Engineer: The binder covers a helical surface of a DUF4351 domain-containing protein from Armatimonadota, where nonpolar side chains mix with charged ones.

Target: MVEYRYNKEHQAHILRLLEWVMTLPETLEQQVEEFVEQYKRERKTTFVSRFERRMIEQGLQQGLEQGIESSIMRILLSRFGEEAKTLQQAVAAIDSIAILEQLLDGALDAPTLEAFAETLERYRAADGESRE

Starting binder: SNAANMTEAELEAKLAEIGRLEDQIIENFEEILKHPEKADKAMKKIRKLAREYEKAGEQAIEALPKHPHLAGKLKGLFRGFGERLAKLKAAFLQ

Modelled complex:
């Protein structure tokens, strides 16, 4: 019983620190979102071709996919070691933000690298069949 | 500031720095879970790393107007860290 508490004052300090640290990626992500929204708004109000607008949107989506992929691989390498690198190309092949976000949750929760790999293969098959 | 004038290569290096800081922060929280007696030392490290992380993140954002194609990558790194921290919070709450 006592060992699970980490001393009540100590646990409270740890949780306050953790909660403060959690605000950092939230605030920074919001700042990036604000940049992207302003960037898109400026492109709507200036004379740019429809082709140029599509290339901008594709680049932003590709960058987000790469960032989420990078986070997935950091988690897998931290949890499962260098063997996780064998999955990098398969994760990079996913072209859906929604699927990549689900894979991020999977990387956090999978009991083994093999379990994650099975999940990844199911999503890859589904990504190739339905899409968008 | 000079962060706004980063080259693409410098911004990519900043993204790698952000990722390393994220990993170091997670590792220090995990150290507390494994070795609660080391919590005070680990918390001091976490505070220092978190201030460095915030500064590095702000510098990367400041450079985005010249490299908008990297905005998504930066957002994805921040989102992933947030999810890792949420998982840690669940572990500390038992």
């Amino acid at each position: 019983m006592v060992e699970y508490r980490y001393n009540k004052e100590h646990q409270a300090h740890i949780l306050r620190l953790l909660e403060w640290v959690m605000t950092l990626p939230e605030t920074l992500e919001q700042q990036v979102e604000e940049f992207v929204e302003q960037y898109k708004r400026e492109r709507k109000t200036t004379f740019v071709s429809r082709f140029e607008r599509r290339m901008i949107e594709q680049g932003l989506q590709q960058g987000l996919e790469q960032g989420i992929e990078s986070s997935i691989m950091r988690i897998l390498l931290s949890r499962f070691g260098e063997e996780a690198k064998t999955l990098q190309q398969a994760v990079a092949a996913i072209d859906s933000i929604a699927i990549l976000e689900q894979l991020l949750d999977g990387a956090l929760d999978a009991p083994t690298l093999e379990a994650f790999a099975e999940t990844l293969e199911r999503y890859r098959a589904a990504d190739g069949e339905s899409r968008e | 500031s000079n962060a706004a004038n980063m080259t693409e290569a410098e911004l990519e290096a900043k993204l790698a720095e952000i990722g390393r800081l994220e990993d170091q922060i997670i590792e220090n929280f995990e150290e507390i879970l494994k070795h609660p007696e080391k919590a005070d030392k680990a918390m001091k490290k976490i505070r220092k790393l978190a201030r460095e992380y915030e500064k590095a993140g702000e510098q990367a954002i400041e450079a985005l107007p010249k490299h908008p194609h990297l905005a998504g990558k930066l957002k994805g790194l921040f989102r992933g860290f947030g999810e890792r921290l949420a998982k840690l919070k669940a572990a500390f709450l038992q």

How do they meet?

Analyst: Binder helices 2 and 3 follow a largely hydrophobic strip from target Ile14 to Phe35, with help from helix 1. Helix 3 also reaches target Glu101, Asp105 and Asp109. All structures and outcomes here are computed, with no experimental confirmation. Each variant is built on and compared with the incumbent, the best design so far.

Engineer: Should I prioritize Arg79→Lys when choosing binders to make?

Analyst: There is no particular reason; predicted binding is about unchanged. On helix 3, arginine forms salt bridges with target Glu29 and Glu101. Lysine keeps the positive charge but pairs only with Glu101.

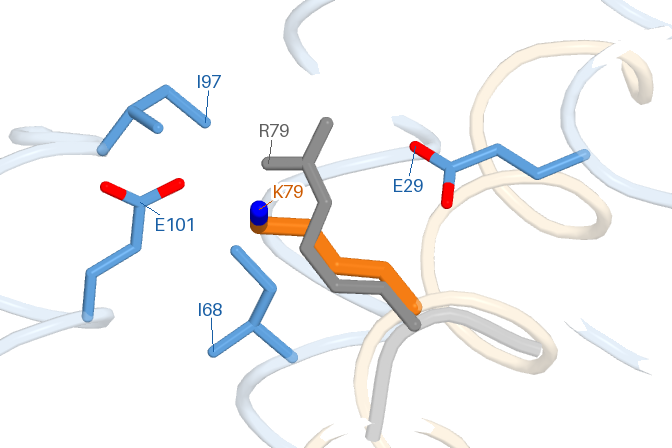
Arg79→Lys, with the old side chain gray, the new one orange, and target residues including Glu29 and Glu101 blue. These views use one predicted model apiece and draw its polar contacts as dashes; the discussion ignores those that don't recur across predictions.

Engineer: Does Lys75→Arg bind less well than the incumbent?

Analyst: No, about as well in the prediction. This helix 3 position keeps its salt bridge to target Glu33 and adds one to Glu29, but leaves Leu64. The gain and loss may offset each other.

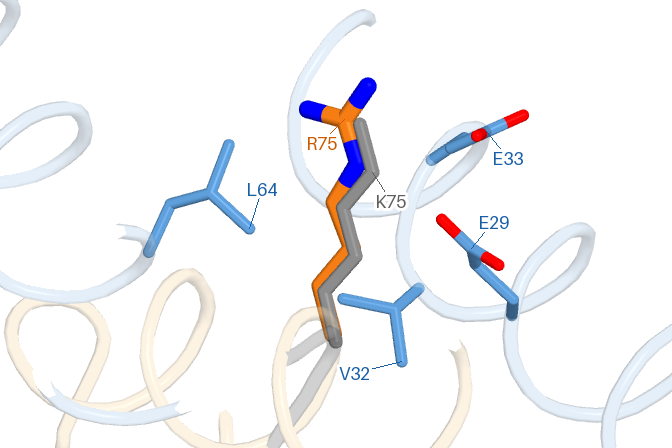
Lys75→Arg beside target Glu29, Glu33 and Leu64.

Engineer: Is binding lost with Leu88→Ile?

Analyst: No, it is predicted to hold. On helix 3, leucine only grazes target Leu18, while isoleucine rests against it. Meanwhile, binder Lys89 loses its packing against target Glu19.

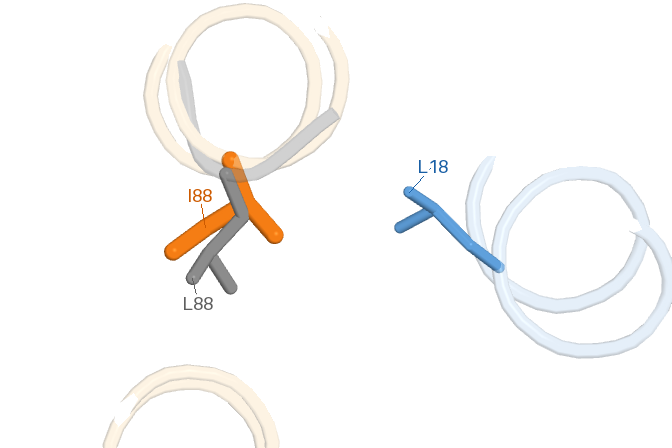
Leu88→Ile beside target Leu18.

Engineer: Does Lys89→Arg deserve priority?

Analyst: Not particularly; computed binding stays level. Either side chain lies along target Leu18 and Met22 from helix 3 and pairs with Glu19. Both offer a nonpolar stem and a positive tip.

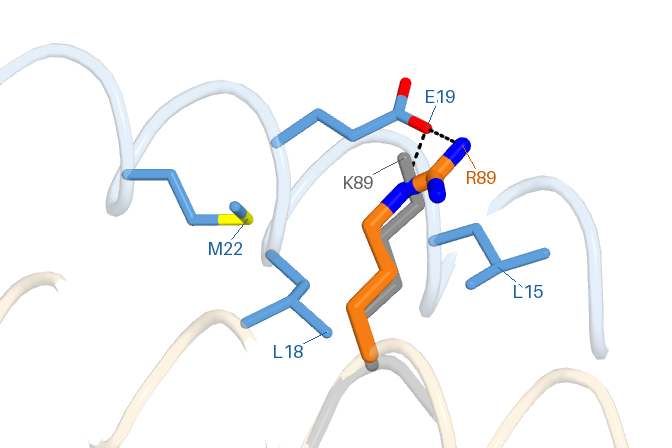
Lys89→Arg with target Leu18, Glu19 and Met22.

Engineer: Does the variant with Pro65→Arg and Leu85→Glu bind less well?

Analyst: No, it is expected to bind about equally. On helix 2, position 65 trades contact with target Phe35 for a salt bridge to Glu42. On helix 3, position 85 keeps target Val21 and Met22 but loses Leu18 and Pro25, and binder Phe29 leaves target Val21. A charge among nonpolar groups is usually costly; the new bridge might compensate, but the effects aren't separated.

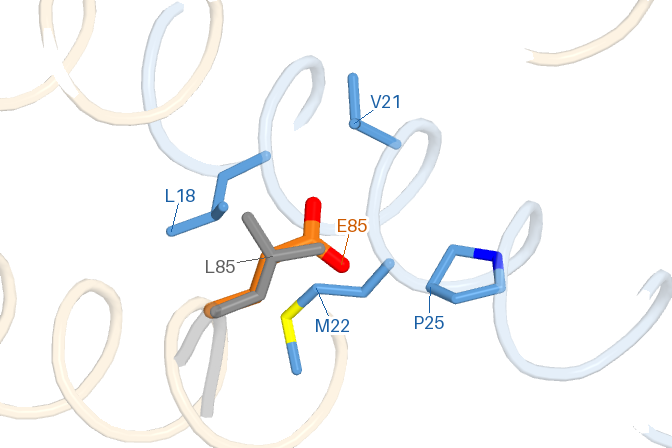
Leu85→Glu with target Leu18, Val21, Met22 and Pro25.

Engineer: Is binding lost with Arg47→Lys plus Phe78→Leu?

Analyst: No, modelled binding is preserved. Lysine on helix 2 meets target Leu17 as arginine does. On helix 3, the smaller leucine no longer reaches target Val32 but still covers Pro25, Leu28 and Glu29, which may be enough.

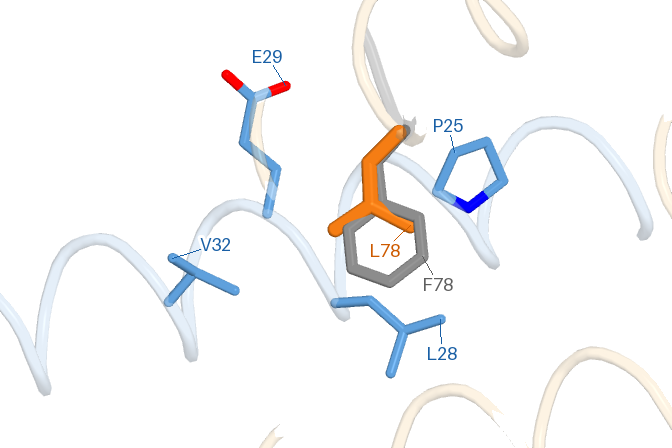
Phe78→Leu with target Pro25, Leu28, Glu29 and Val32.

Engineer: Should I prioritize Gly57→Ile?

Analyst: No, deprioritize it; predicted binding falls sharply. This helix 2 glycine only brushes target Leu28. Isoleucine presses against it, but the binder shifts: its Tyr53 and Ile61 both lose Leu28, and its Asp23 loses a salt bridge to target Arg74. Having no side chain probably lets glycine bring the helices close.

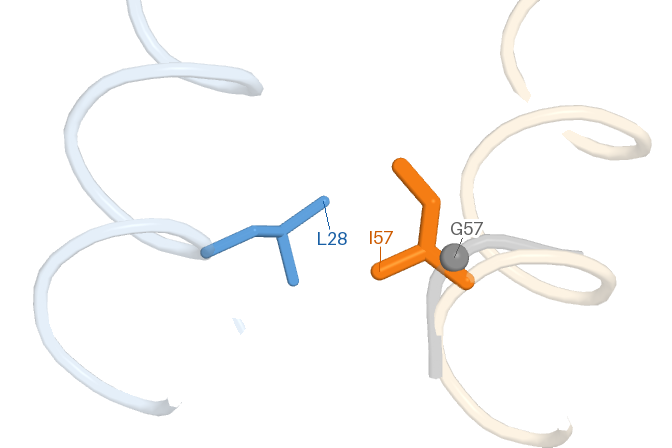
Gly57→Ile beside target Leu28, with the old binder overlaid on the new pose.

Engineer: Does Leu85→Val bind less well than the incumbent?

Analyst: No, the prediction is about the same. The shorter valine keeps target Val21 and Met22 and gives up Leu18 and Pro25. Binder Phe92 picks up target Leu18, while binder Arg47 and Lys89 lose some packing. The interface seems able to absorb this rearrangement.

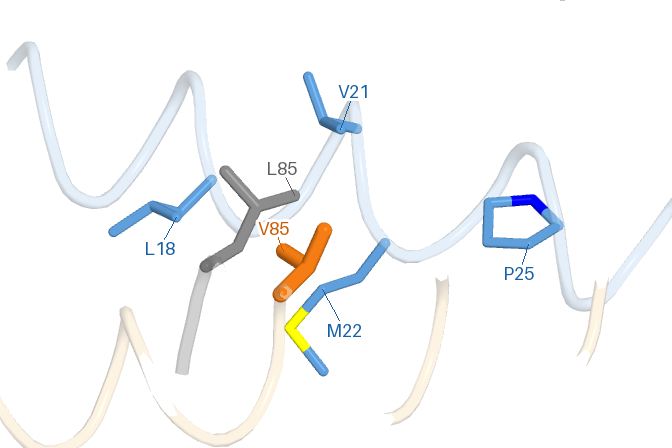
Leu85→Val with target Leu18, Val21, Met22 and Pro25.

Engineer: Do Tyr53→Met and Leu64→Lys together cost binding?

Analyst: No, computed binding holds. Both are on helix 2. Methionine covers target Leu24 and Leu28 as tyrosine does, while lysine keeps Phe35 but loses Val32. Binder Pro68, Ala71 and Lys73 lose packing, perhaps balanced by new links from binder Asp23 and Glu30 to target Ser70 and Arg74, respectively.

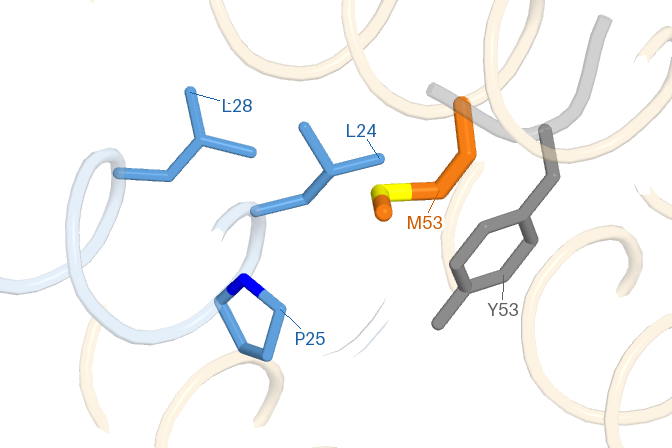
Tyr53→Met with target Leu24, Pro25 and Leu28.

Engineer: Should I favor Lys14→Leu combined with Arg79→Lys?

Analyst: There is no clear reason to; expected binding is similar. Binder position 14, on helix 1, makes no lasting target contact either way. Lys79 lies against target Glu29 with neither of arginine's salt bridges, suggesting those are dispensable here.

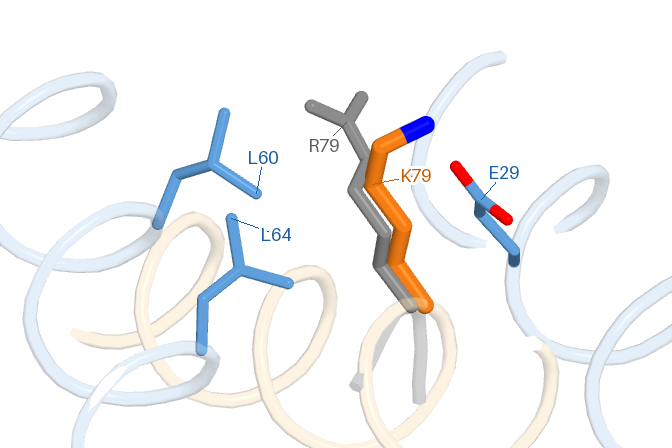
Arg79→Lys with target Glu29, Leu60 and Leu64, the old binder overlaid on the new pose.

Engineer: Is the Leu85→Ala variant a weaker binder?

Analyst: No, it is predicted to do about as well, so the starting design remains the incumbent. Leucine fits against target Leu18, Val21, Met22 and Pro25, whereas alanine merely skims Leu18 and Met22. The contacts don't explain why that loss is tolerated.

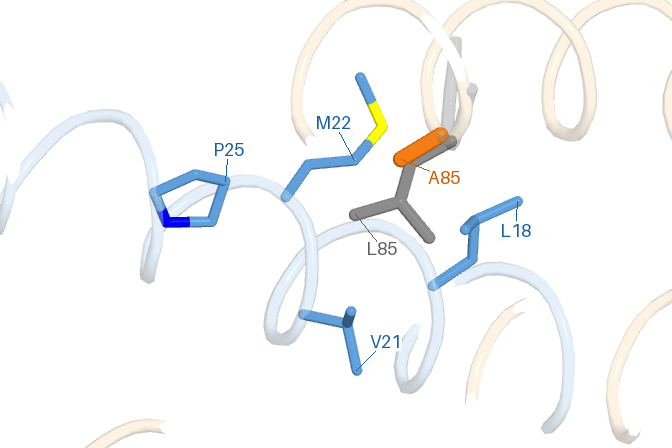
Leu85→Ala with target Leu18, Val21, Met22 and Pro25.

Engineer: Is binding lost with Glu83→Arg?

Analyst: No, predicted binding improves, and this variant becomes the incumbent. The helix 3 glutamate puts a negative charge near target Asp105. Arginine keeps the contact with target Leu104 and forms salt bridges to Glu101 and Asp105. Turning repulsion into attraction is the likely reason.

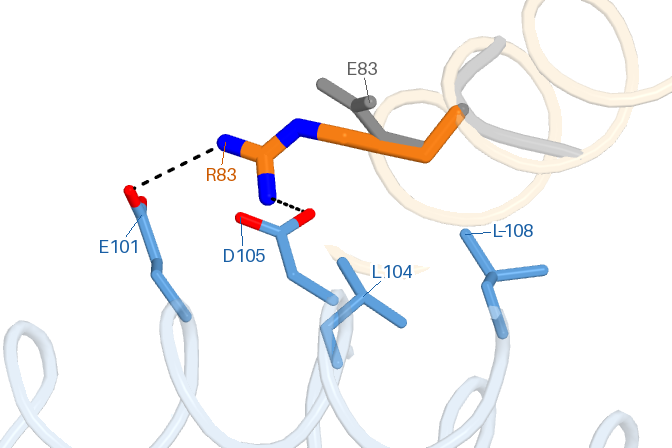
Glu83→Arg with target Glu101, Leu104 and Asp105.

Engineer: With Arg83 carried forward, should I prioritize Leu33→Ser?

Analyst: Not especially; modelled binding hardly moves. Neither residue at this helix 1 position consistently touches the target. Elsewhere, binder Lys89 gains packing against target Leu15, and binder Lys75 loses it against target Glu33.

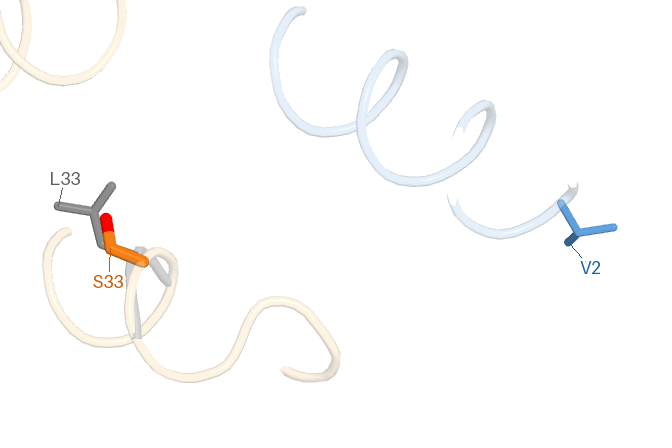
Leu33→Ser with target Val2.

Engineer: Does Arg79→Lys weaken this incumbent?

Analyst: No, predicted binding is comparable, and arginine stays. Here lysine keeps the bridges to target Glu29 and Glu101 and also touches Ile68. Binder Lys75 gains target Val32, while binder Lys73 loses packing against target Gly63. Either positive residue appears to serve.

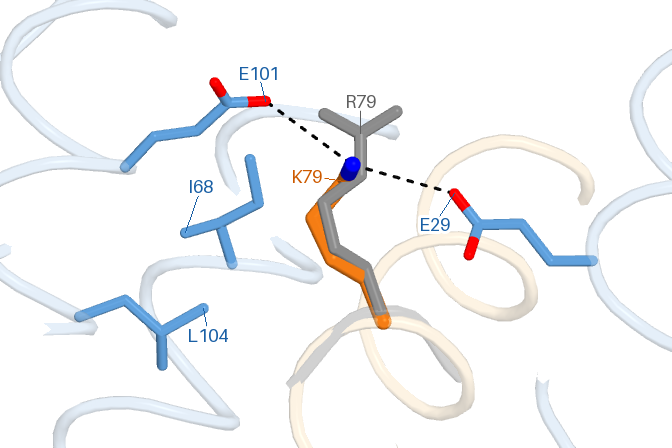
Arg79→Lys with target Glu29, Ile68 and Glu101.

Engineer: Is binding lost with Phe29→Trp plus Phe78→Leu?

Analyst: No, computed binding rises, and both edits join the incumbent. On helix 1, tryptophan keeps target Leu17 and Leu18 and exchanges Val21 for Ile14. Binder Leu78 again gives up target Val32. The broader ring may suit its nonpolar patch, since Phe78→Leu brings no gain alongside Arg47→Lys, but no variant isolates either edit.

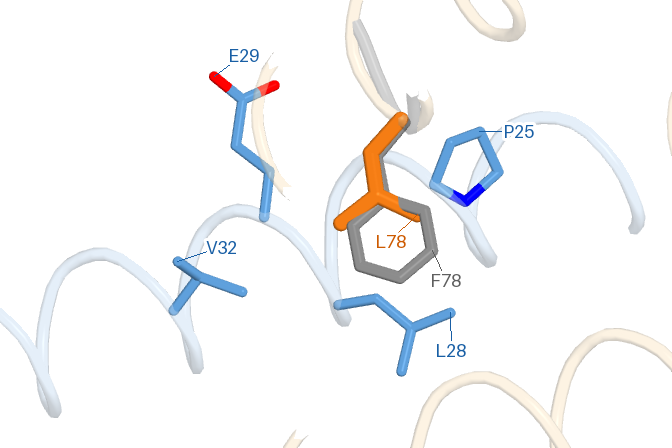
Phe78→Leu with target Pro25, Leu28, Glu29 and Val32.

Engineer: Should I prioritize Asp23→Thr with Trp29→Leu?

Analyst: No; predicted binding falls, so the incumbent stands. On helix 1, threonine cannot replace aspartate's salt bridge to target Arg74, and leucine keeps target Leu18 but loses Ile14 and Leu17. Backbone hydrogen bonds to target Arg74 and Ser71 also go, though one to Leu64 appears and binder Phe92 gains target Leu18. Either edit, or both, could be responsible.

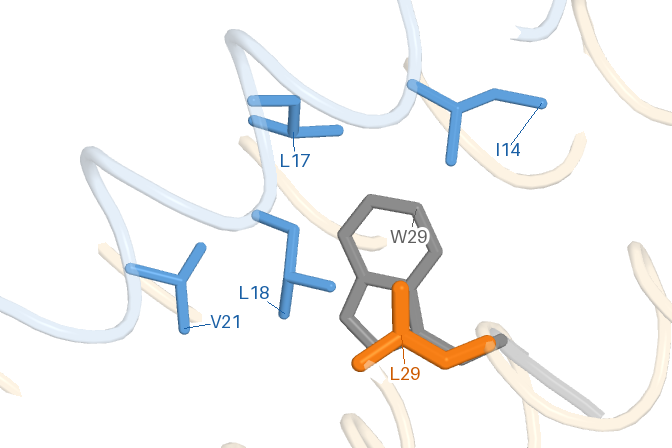
Trp29→Leu with target Ile14, Leu17, Leu18 and Val21.

Engineer: Which design is best overall?

Analyst: The one carrying Phe29→Trp, Phe78→Leu and Glu83→Arg. It is predicted to bind far better than the start, with a confidently modelled interface.

Final binder: SNAANMTEAELEAKLAEIGRLEDQIIENWEEILKHPEKADKAMKKIRKLAREYEKAGEQAIEALPKHPHLAGKLKGLLRGFGRRLAKLKAAFLQ

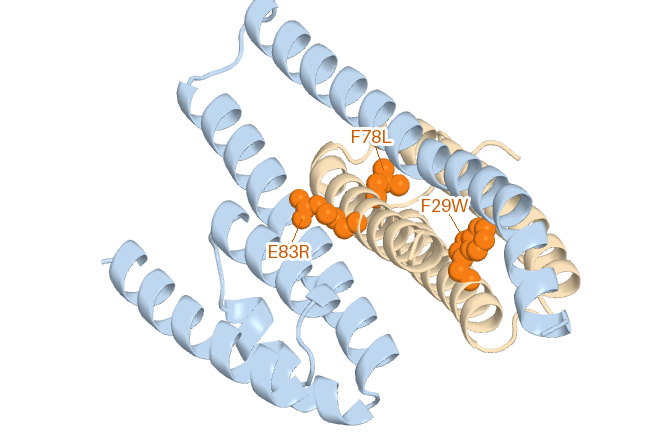
The final complex, with the target pale blue, the binder pale orange, and side chains that differ from the start as orange spheres.

Engineer: What does this target want from a binder?

Analyst: The predictions favor nonpolar cover along the target's hydrophobic strip. Binder Trp29 and Met43 lie over target Ile14 and Leu17, and binder Tyr53, Ile61 and Leu78 surround target Leu28, although positions 43 and 61 are never varied. A large aromatic at 29 with leucine at 78 is favored as a pair.

They also favor complementary charge, most clearly binder Arg83 facing target Glu101 and Asp105. Lysine and arginine do about equally well at binder positions 75, 79 and 89, and position 85 accepts smaller side chains despite looking well packed.

They argue against an acid at binder position 83, against bulk like isoleucine at Gly57, and against giving up both the ring at 29 and the Asp23 bridge to target Arg74.